# A helical minibinder and its variants against a ParB/Sulfiredoxin domain protein

The starting design is a 90-residue minibinder that rests its second and third helices and its C-terminal tail on a ParB/Sulfiredoxin domain-containing protein from Alphaproteobacteria.

Target sequence: MKTSIVQYQLLDPRKLIPTEEIDSDRVVELEQEIVQSGRWTRPITVHRGDWFVMDGHHRLTIAQRLDFKVLPVVLLDYGTVRVEAWRQGETITPDMIFEMARSGRKFPCKTTRHIFDGPPPACDIPLGELRHPDPAPSAKHSTAPS

Starting design: GFNERREARRAIREMREVIRLLERVIEEKDRPELERRFDAVVRPNRRLAKIYEDIQKEFPGSGSRDMRKLKRVFERMERKWDKVISRYLL

In the middle of the interface, binder Phe38, Trp81, Ile85 and Tyr88 gather around the target's loop residue Trp86. Salt bridges join binder Glu35, Arg46 and Asp82 to target Arg42, Glu84 and Lys110, respectively. The binder's tail, Leu89 and Leu90, lies against the target helices that carry Arg26, Leu30, His58 and Arg59.

All structures here are computed, and every effect comes from comparing predictions rather than from measurement. Each candidate is made from the current lead, the best design up to that point, and all mutations are in the binder.

## Candidate 1: Phe38Tyr/Ser86Gln

Binder Phe38, in helix 2, rests on target Trp86 and Arg113, while binder Ser86, in helix 3, hydrogen-bonds to target Lys110 and, through its backbone, Arg26. The sequence containing Phe38Tyr/Ser86Gln is predicted to bind far more loosely. No reliable pose emerges, so either the added hydroxyl or the longer glutamine could be responsible.

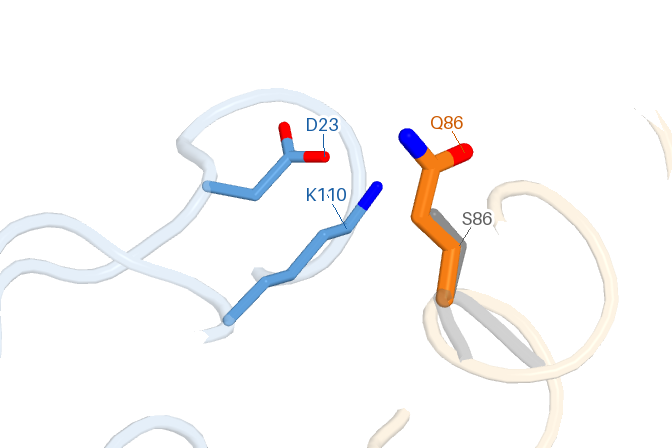
Ser86Gln laid onto the lead's pose near target Asp23 and Lys110, with the old side chain gray, the new one orange and target residues blue. Each close-up shows one of several predicted models, with close polar atoms joined by dashes; the text follows the consensus of the predictions, so the two can differ.

## Candidate 2: Ile85Tyr/Leu89Thr

Binder Ile85, in helix 3, lies against target Trp86 and Lys110, and the tail's Leu89 against target His58 and Lys110. Against the current lead, Ile85Tyr/Leu89Thr likely loses heavily on predicted binding. The binder cannot be placed with confidence. Tyrosine may crowd its site, or threonine may offer too little nonpolar surface.

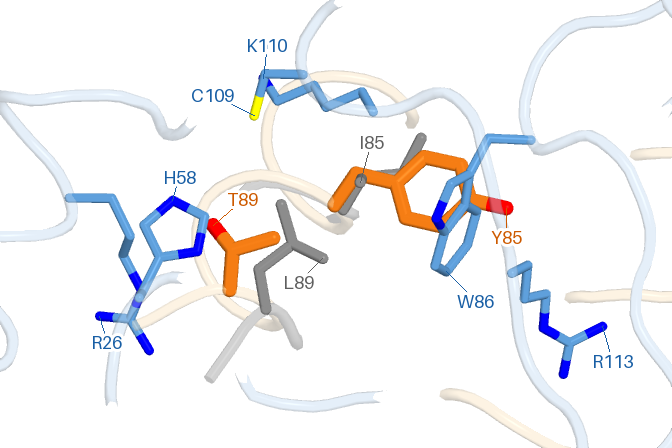
Ile85Tyr/Leu89Thr laid onto the lead's pose, with target His58, Trp86 and Lys110.

## Candidate 3: Arg46Asn/Asp82Ile/Ser86Gln

Binder Arg46, in helix 2, pairs with target Glu84 and bonds to the backbone of target Ala85. Binder Asp82 and Ser86 both hold target Lys110. Modelled binding after these mutations deteriorates sharply. There is no dependable structure, but neutral replacements cannot keep the salt bridges, which plausibly contributes.

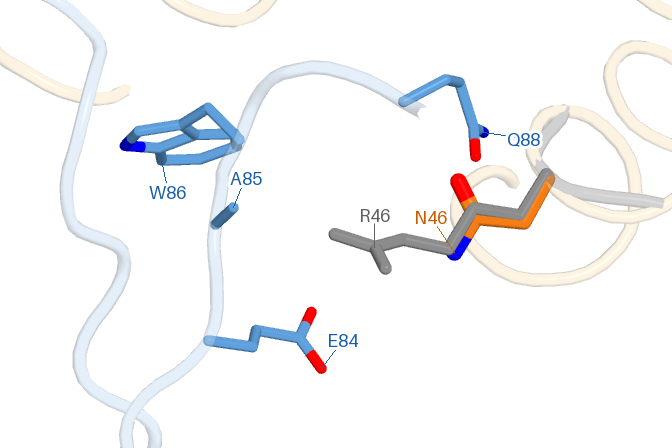
Arg46Asn laid onto the lead's pose, with target Glu84, Ala85, Trp86 and Gln88.

## Candidate 4: Arg46Lys/Lys69Arg/Ser86Asp

Binder Arg46 and Ser86 engage target Glu84 and Lys110, respectively, whereas binder Lys69 has no lasting contact. The Arg46Lys/Lys69Arg/Ser86Asp form is predicted to perform worse than the current lead.

The new lysine keeps the bridge to target Glu84. The aspartate pairs with target Lys110 but sits near target Asp23, and the backbone bonds from binder positions 86 and 87 to target Arg26 disappear. Repulsion between the carboxylates may displace the end of the helix.

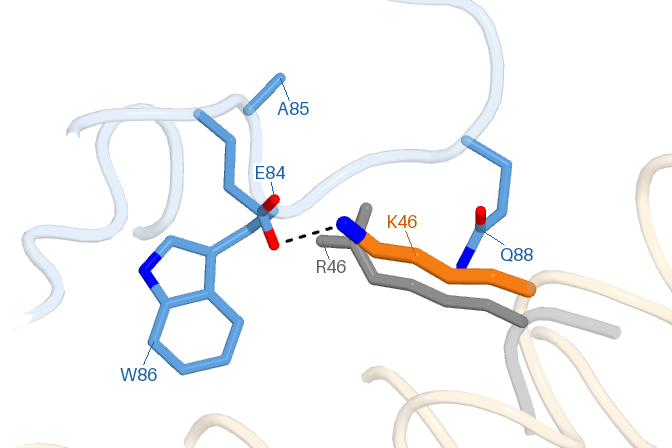
Arg46Lys beside target Glu84, Ala85, Trp86 and Gln88.

## Candidate 5: Ile85Val/Tyr88His

Binder Ile85 and Tyr88, about a helical turn apart, both touch target Trp86. Applied to the current lead, Ile85Val/Tyr88His strongly disfavors computed binding. No trustworthy pose results. Both replacements are smaller and may leave the target's indole ring poorly covered.

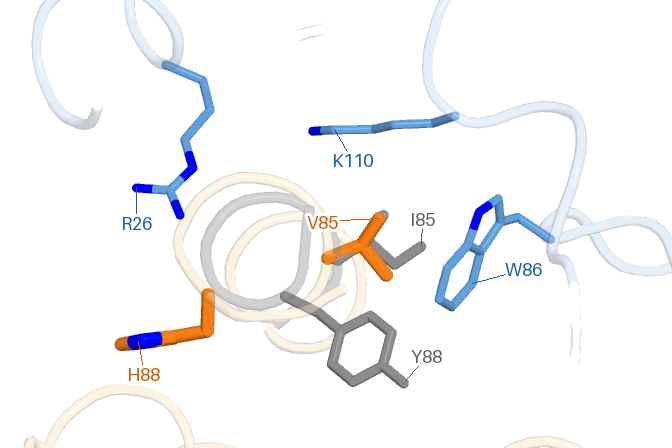
Ile85Val/Tyr88His laid onto the lead's pose, with target Arg26, Trp86 and Lys110.

## Candidate 6: Asn45Tyr/Arg46Lys

Binder Asn45 makes no persistent contact, while binder Arg46 bridges to target Glu84 close to the positive charge of target Arg113. Predicted binding for Asn45Tyr/Arg46Lys is likely better than that of the current lead, and both mutations are carried forward.

The lysine retains the bridge without the close approach to target Arg113. Binder Glu53 gains a hydrogen bond to target Gln88, and binder Trp81 to the backbone of target Trp86. Reduced repulsion may help, although the tyrosine, which finds no steady partner, could also act indirectly.

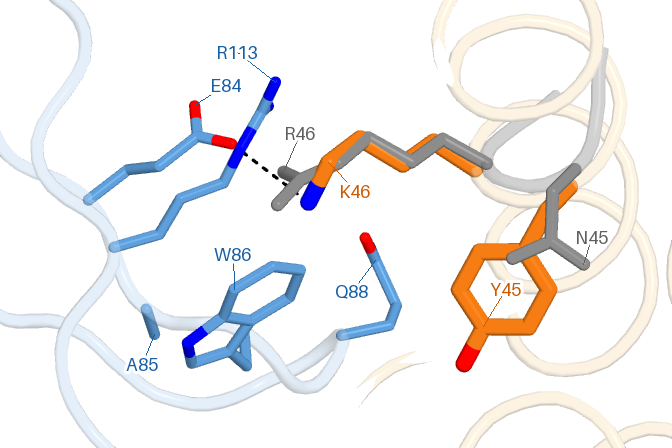
Asn45Tyr/Arg46Lys with target Glu84, Trp86, Gln88 and Arg113.

## Candidate 7: Lys50Met/Ile85Glu

Binder Lys50 only grazes target Gln88, whereas binder Ile85 sits against target Trp86 and Lys110. The sequence containing Lys50Met/Ile85Glu is expected to bind much more loosely. Its placement is uncertain, but the cost of stripping water from a carboxylate at a nonpolar contact is a reasonable suspect.

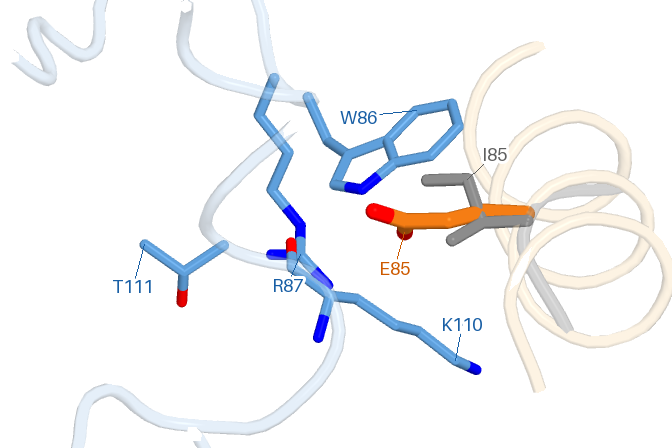
Ile85Glu laid onto the lead's pose, with target Trp86, Arg87, Lys110 and Thr111.

## Candidate 8: Glu35Tyr/Ile85Tyr

Binder Glu35 pairs with target Arg42, and binder Ile85 helps cover target Trp86. Against the current lead, Glu35Tyr/Ile85Tyr likely loses by a wide margin on modelled binding. The prediction settles on no clear arrangement. Loss of the salt bridge, crowding at position 85, or both could account for this.

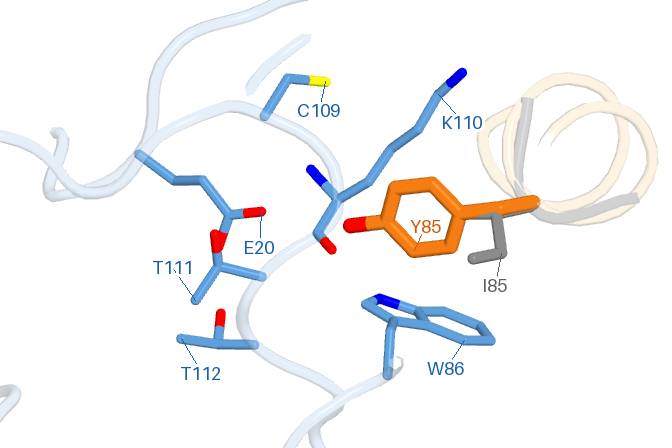
Ile85Tyr laid onto the lead's pose, with target Trp86, Cys109 and Lys110.

## Candidate 9: Trp81Tyr

Binder Trp81, in helix 3, leans on target Trp86 and hydrogen-bonds to its backbone. Predicted binding after Trp81Tyr improves, and this candidate becomes the current lead.

Tyrosine preserves both interactions with a smaller ring. Binder Asp39 gains a salt bridge to target Arg113, binder Val42 meets the same arginine, and binder Lys46 reaches target Trp86. In exchange, binder Phe38 leaves target Arg113, binder Glu53 loses its bond to target Gln88, and binder Asp82 its backbone bond to target Lys110. The gain belongs to this mutation alone, perhaps because less bulk lets helix 2 settle more favorably.

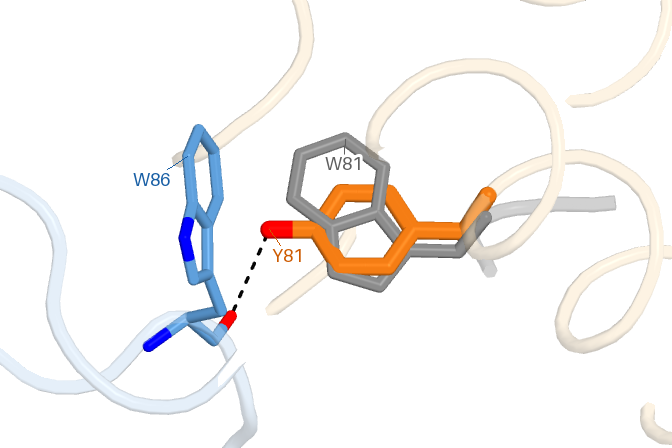
Trp81Tyr against target Trp86.

## Candidate 10: Lys46Gln/Tyr81Ser

In the current lead, binder Lys46 contacts target Glu84, Ala85 and Trp86, and binder Tyr81 holds that same tryptophan. The Lys46Gln/Tyr81Ser form performs far worse in the prediction. No pose is well supported. Removing a charge pair and an aromatic contact together probably undermines the hold on this stretch of the target.

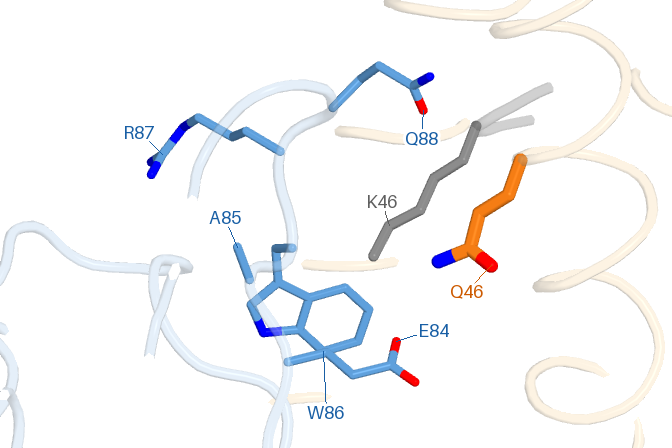
Lys46Gln with target Glu84, Ala85, Trp86 and Gln88.

## Candidate 11: Val84Ala/Leu90Gln

Binder Val84 has no regular partner. The terminal Leu90 touches target Leu30 and Arg59 and makes main-chain hydrogen bonds with target His58 and Arg59. Applied to the current lead, Val84Ala/Leu90Gln favors predicted binding, and the pair is adopted.

Glutamine reproduces the leucine's contacts and alanine remains unengaged, while binder Arg87 comes near the like charge of target Arg26. These contacts do not explain the improvement.

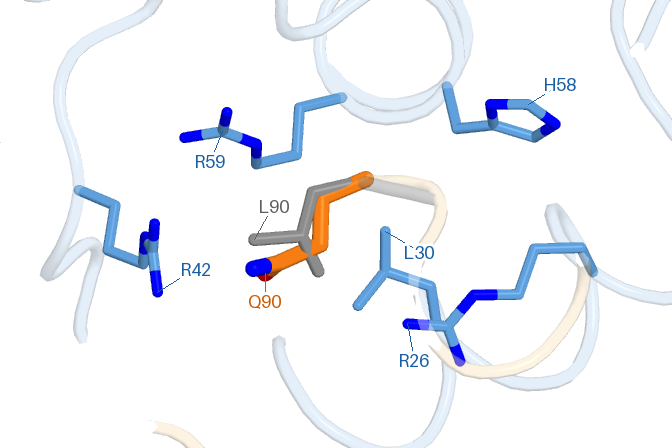
Leu90Gln with target Leu30, His58 and Arg59.

## Candidate 12: Arg31Gln/Phe38Met/Gln90Leu

Binder Arg31 lies near target Arg26 and Arg42, binder Phe38 rests on target Trp86, and binder Gln90 on target Leu30 and Arg59. The sequence containing Arg31Gln/Phe38Met/Gln90Leu is predicted to bind more tightly and becomes the current lead.

The neutral Gln31 only brushes the target arginines. Methionine keeps the contact with target Trp86, now joined by binder Val42, and the restored leucine also reaches target Arg42, though binder Leu89 leaves target Lys110. Less repulsion and better nonpolar fit are both plausible, and no single mutation can be credited.

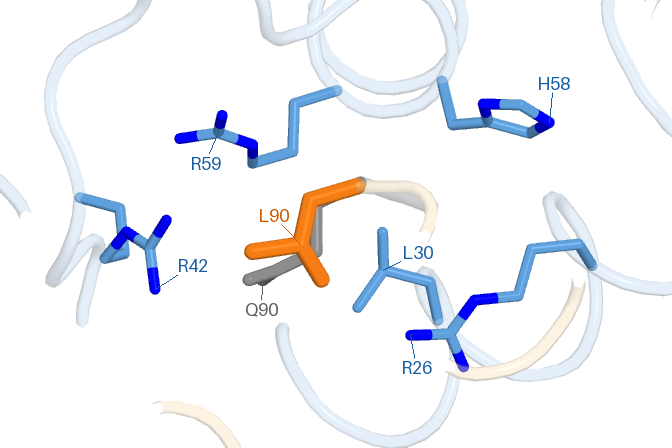
Gln90Leu with target Leu30, Arg42 and Arg59.

## Candidate 13: Leu89Lys/Leu90Glu

Binder Leu89 touches target His58 and bonds through its backbone to target Arg26, while binder Leu90 nestles among target Leu30, Arg42 and Arg59. Against the current lead, Leu89Lys/Leu90Glu likely loses heavily on computed binding.

The lysine finds a salt bridge with target Glu20, but position 90 gives up its main-chain bonds to target His58 and Arg59. Binder Glu35 loses target Arg42, and binder Ser86 loses target Asp23 and Arg26. The charged tail appears to shift at the expense of established contacts.

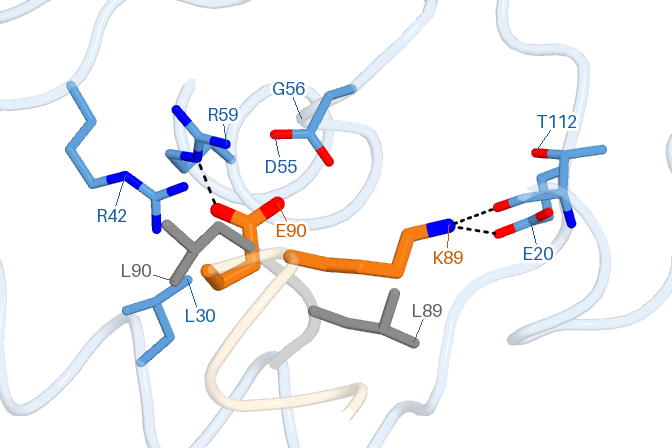
Leu89Lys/Leu90Glu with target Glu20, Leu30, Arg42 and Arg59.

## Candidate 14: Asp82Lys/Ser86Tyr

Binder Asp82 bridges to target Arg87 and Lys110, and binder Ser86 hydrogen-bonds to target Asp23 and Lys110. Expected binding after Asp82Lys/Ser86Tyr deteriorates greatly. No convincing complex is obtained. The charge reversal probably turns attraction into repulsion, and tyrosine may be too large for the serine's place.

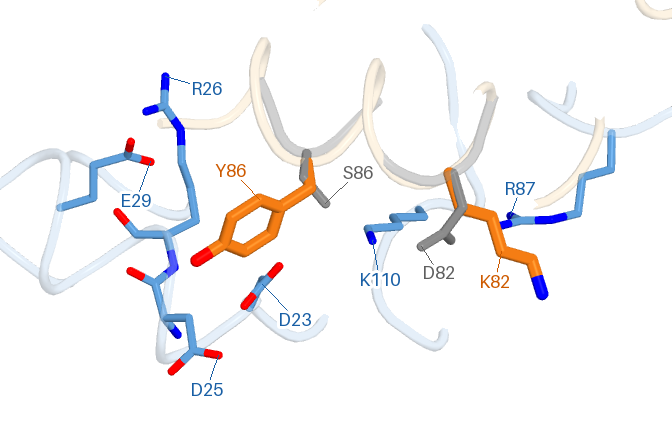
Asp82Lys/Ser86Tyr laid onto the lead's pose, with target Asp23, Arg26, Arg87 and Lys110.

## Candidate 15: Leu89Tyr/Leu90Asp

The binder's tail leucines supply nonpolar contact with target His58, Leu30, Arg42 and Arg59. The Leu89Tyr/Leu90Asp form is modelled as performing far worse than the current lead.

Tyrosine bonds to target Glu20, and aspartate pairs with target Arg26 while keeping the main-chain bonds to target His58 and Arg59. However, binder Ser86 loses target Asp23, and binder Ser86 and Arg87 both release target Arg26. The new polar contacts seemingly fail to repay the disturbance at the end of helix 3.

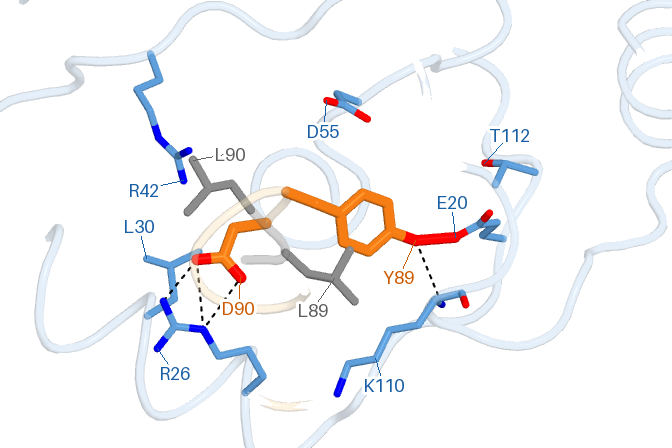
Leu89Tyr/Leu90Asp with target Glu20, Arg26, Leu30 and Lys110.

## Candidate 16: Ser86Asp

Binder Ser86 links the oppositely charged target Asp23 and Lys110, and its backbone bonds to target Arg26. Applied to the current lead, Ser86Asp disfavors predicted binding.

Aspartate bridges to target Lys110 but faces target Asp23. The backbone bonds from binder positions 86 and 87 to target Arg26 vanish, as does the bridge from binder Glu35 to target Arg42. A hydroxyl can both donate and accept hydrogen bonds, so it probably suits this mixed site better than a carboxylate. The same mutation may therefore explain candidate 4.

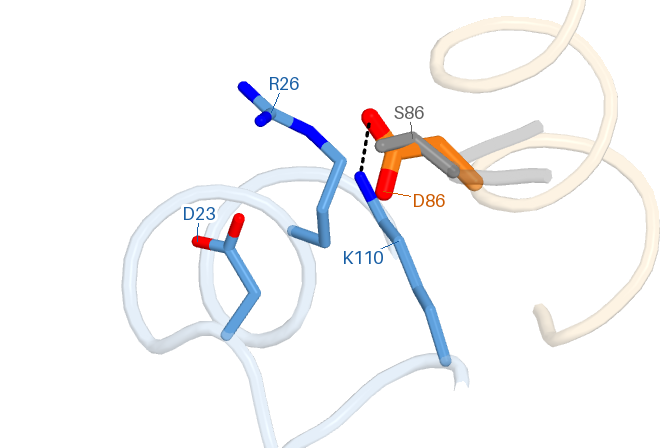
Ser86Asp with target Asp23, Arg26 and Lys110.

## Candidate 17: Arg87Glu/Leu89Met/Leu90Ser

The backbones of binder Arg87 and Leu89 bond to target Arg26, and binder Leu90 covers target Leu30. Predicted binding for Arg87Glu/Leu89Met/Leu90Ser is likely far worse than that of the current lead. The pose is unresolved. Glutamate should complement target Arg26, but any benefit may be outweighed by poorer packing of the tail.

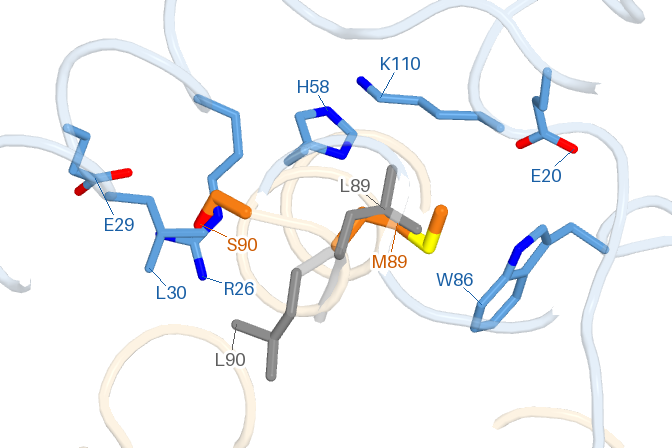
Leu89Met/Leu90Ser laid onto the lead's pose, with target Arg26, Leu30 and His58.

## Candidate 18: Met38Trp/Leu90Trp

Binder Met38 adjoins target Trp86, and binder Leu90 fits against target Leu30, Arg42 and Arg59. The sequence containing Met38Trp/Leu90Trp is computed to bind far more loosely.

Binder Trp38 still touches target Trp86, while binder Trp90 lies on target Arg42 and Asp55 and no longer on Leu30. Binder Val42 parts from target Trp86 and Arg113, and binder Glu35 loses its salt bridge. The large rings may push helix 2 out of position.

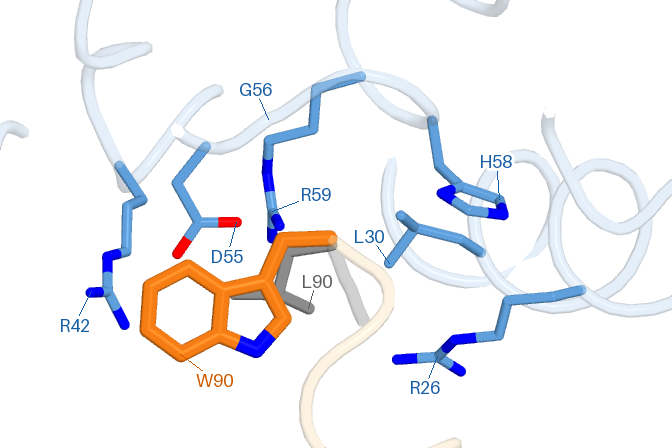
Leu90Trp with target Leu30, Arg42, Asp55 and Arg59.

## The final design

The best design overall is candidate 12, with a confidently modelled interface and far better predicted binding than the start. It carries Arg31Gln/Phe38Met/Asn45Tyr/Arg46Lys/Trp81Tyr/Val84Ala, position 90 having returned to leucine.

Final sequence: GFNERREARRAIREMREVIRLLERVIEEKDQPELERRMDAVVRPYKRLAKIYEDIQKEFPGSGSRDMRKLKRVFERMERKYDKAISRYLL

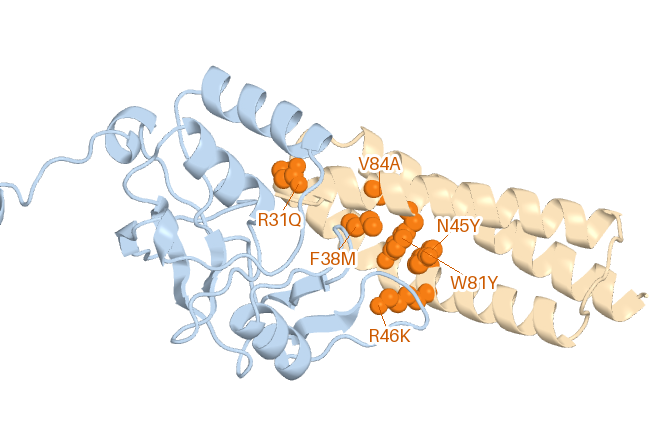
The whole final complex, with the target pale blue, the binder pale orange and side chains that differ from the start as orange spheres.

## What this target wants from a binder

The predictions favor a snug, largely nonpolar collar around target Trp86, made of binder Met38, Val42, Tyr81, Ile85 and Tyr88. Tyrosine is preferred to tryptophan at position 81. Every candidate replacing Ile85 fares far worse, although each carries another mutation too.

Around this core they favor complementary charges: acids at binder positions 35, 39 and 82 for target Arg42, Arg113 and Lys110, and lysine at 46 for target Glu84. A neutral residue at 31 may avoid repulsion. At 86, serine is preferred to aspartate, whose charge meets that of target Asp23.

In the tail, the predictions favor leucine at 89 and an uncharged, medium-sized residue at 90, leucine or glutamine, with its backbone bonded to target His58 and Arg59. They argue against charged or very bulky tail residues, against thinning the collar, and against gaining a salt bridge at the cost of neighboring backbone hydrogen bonds.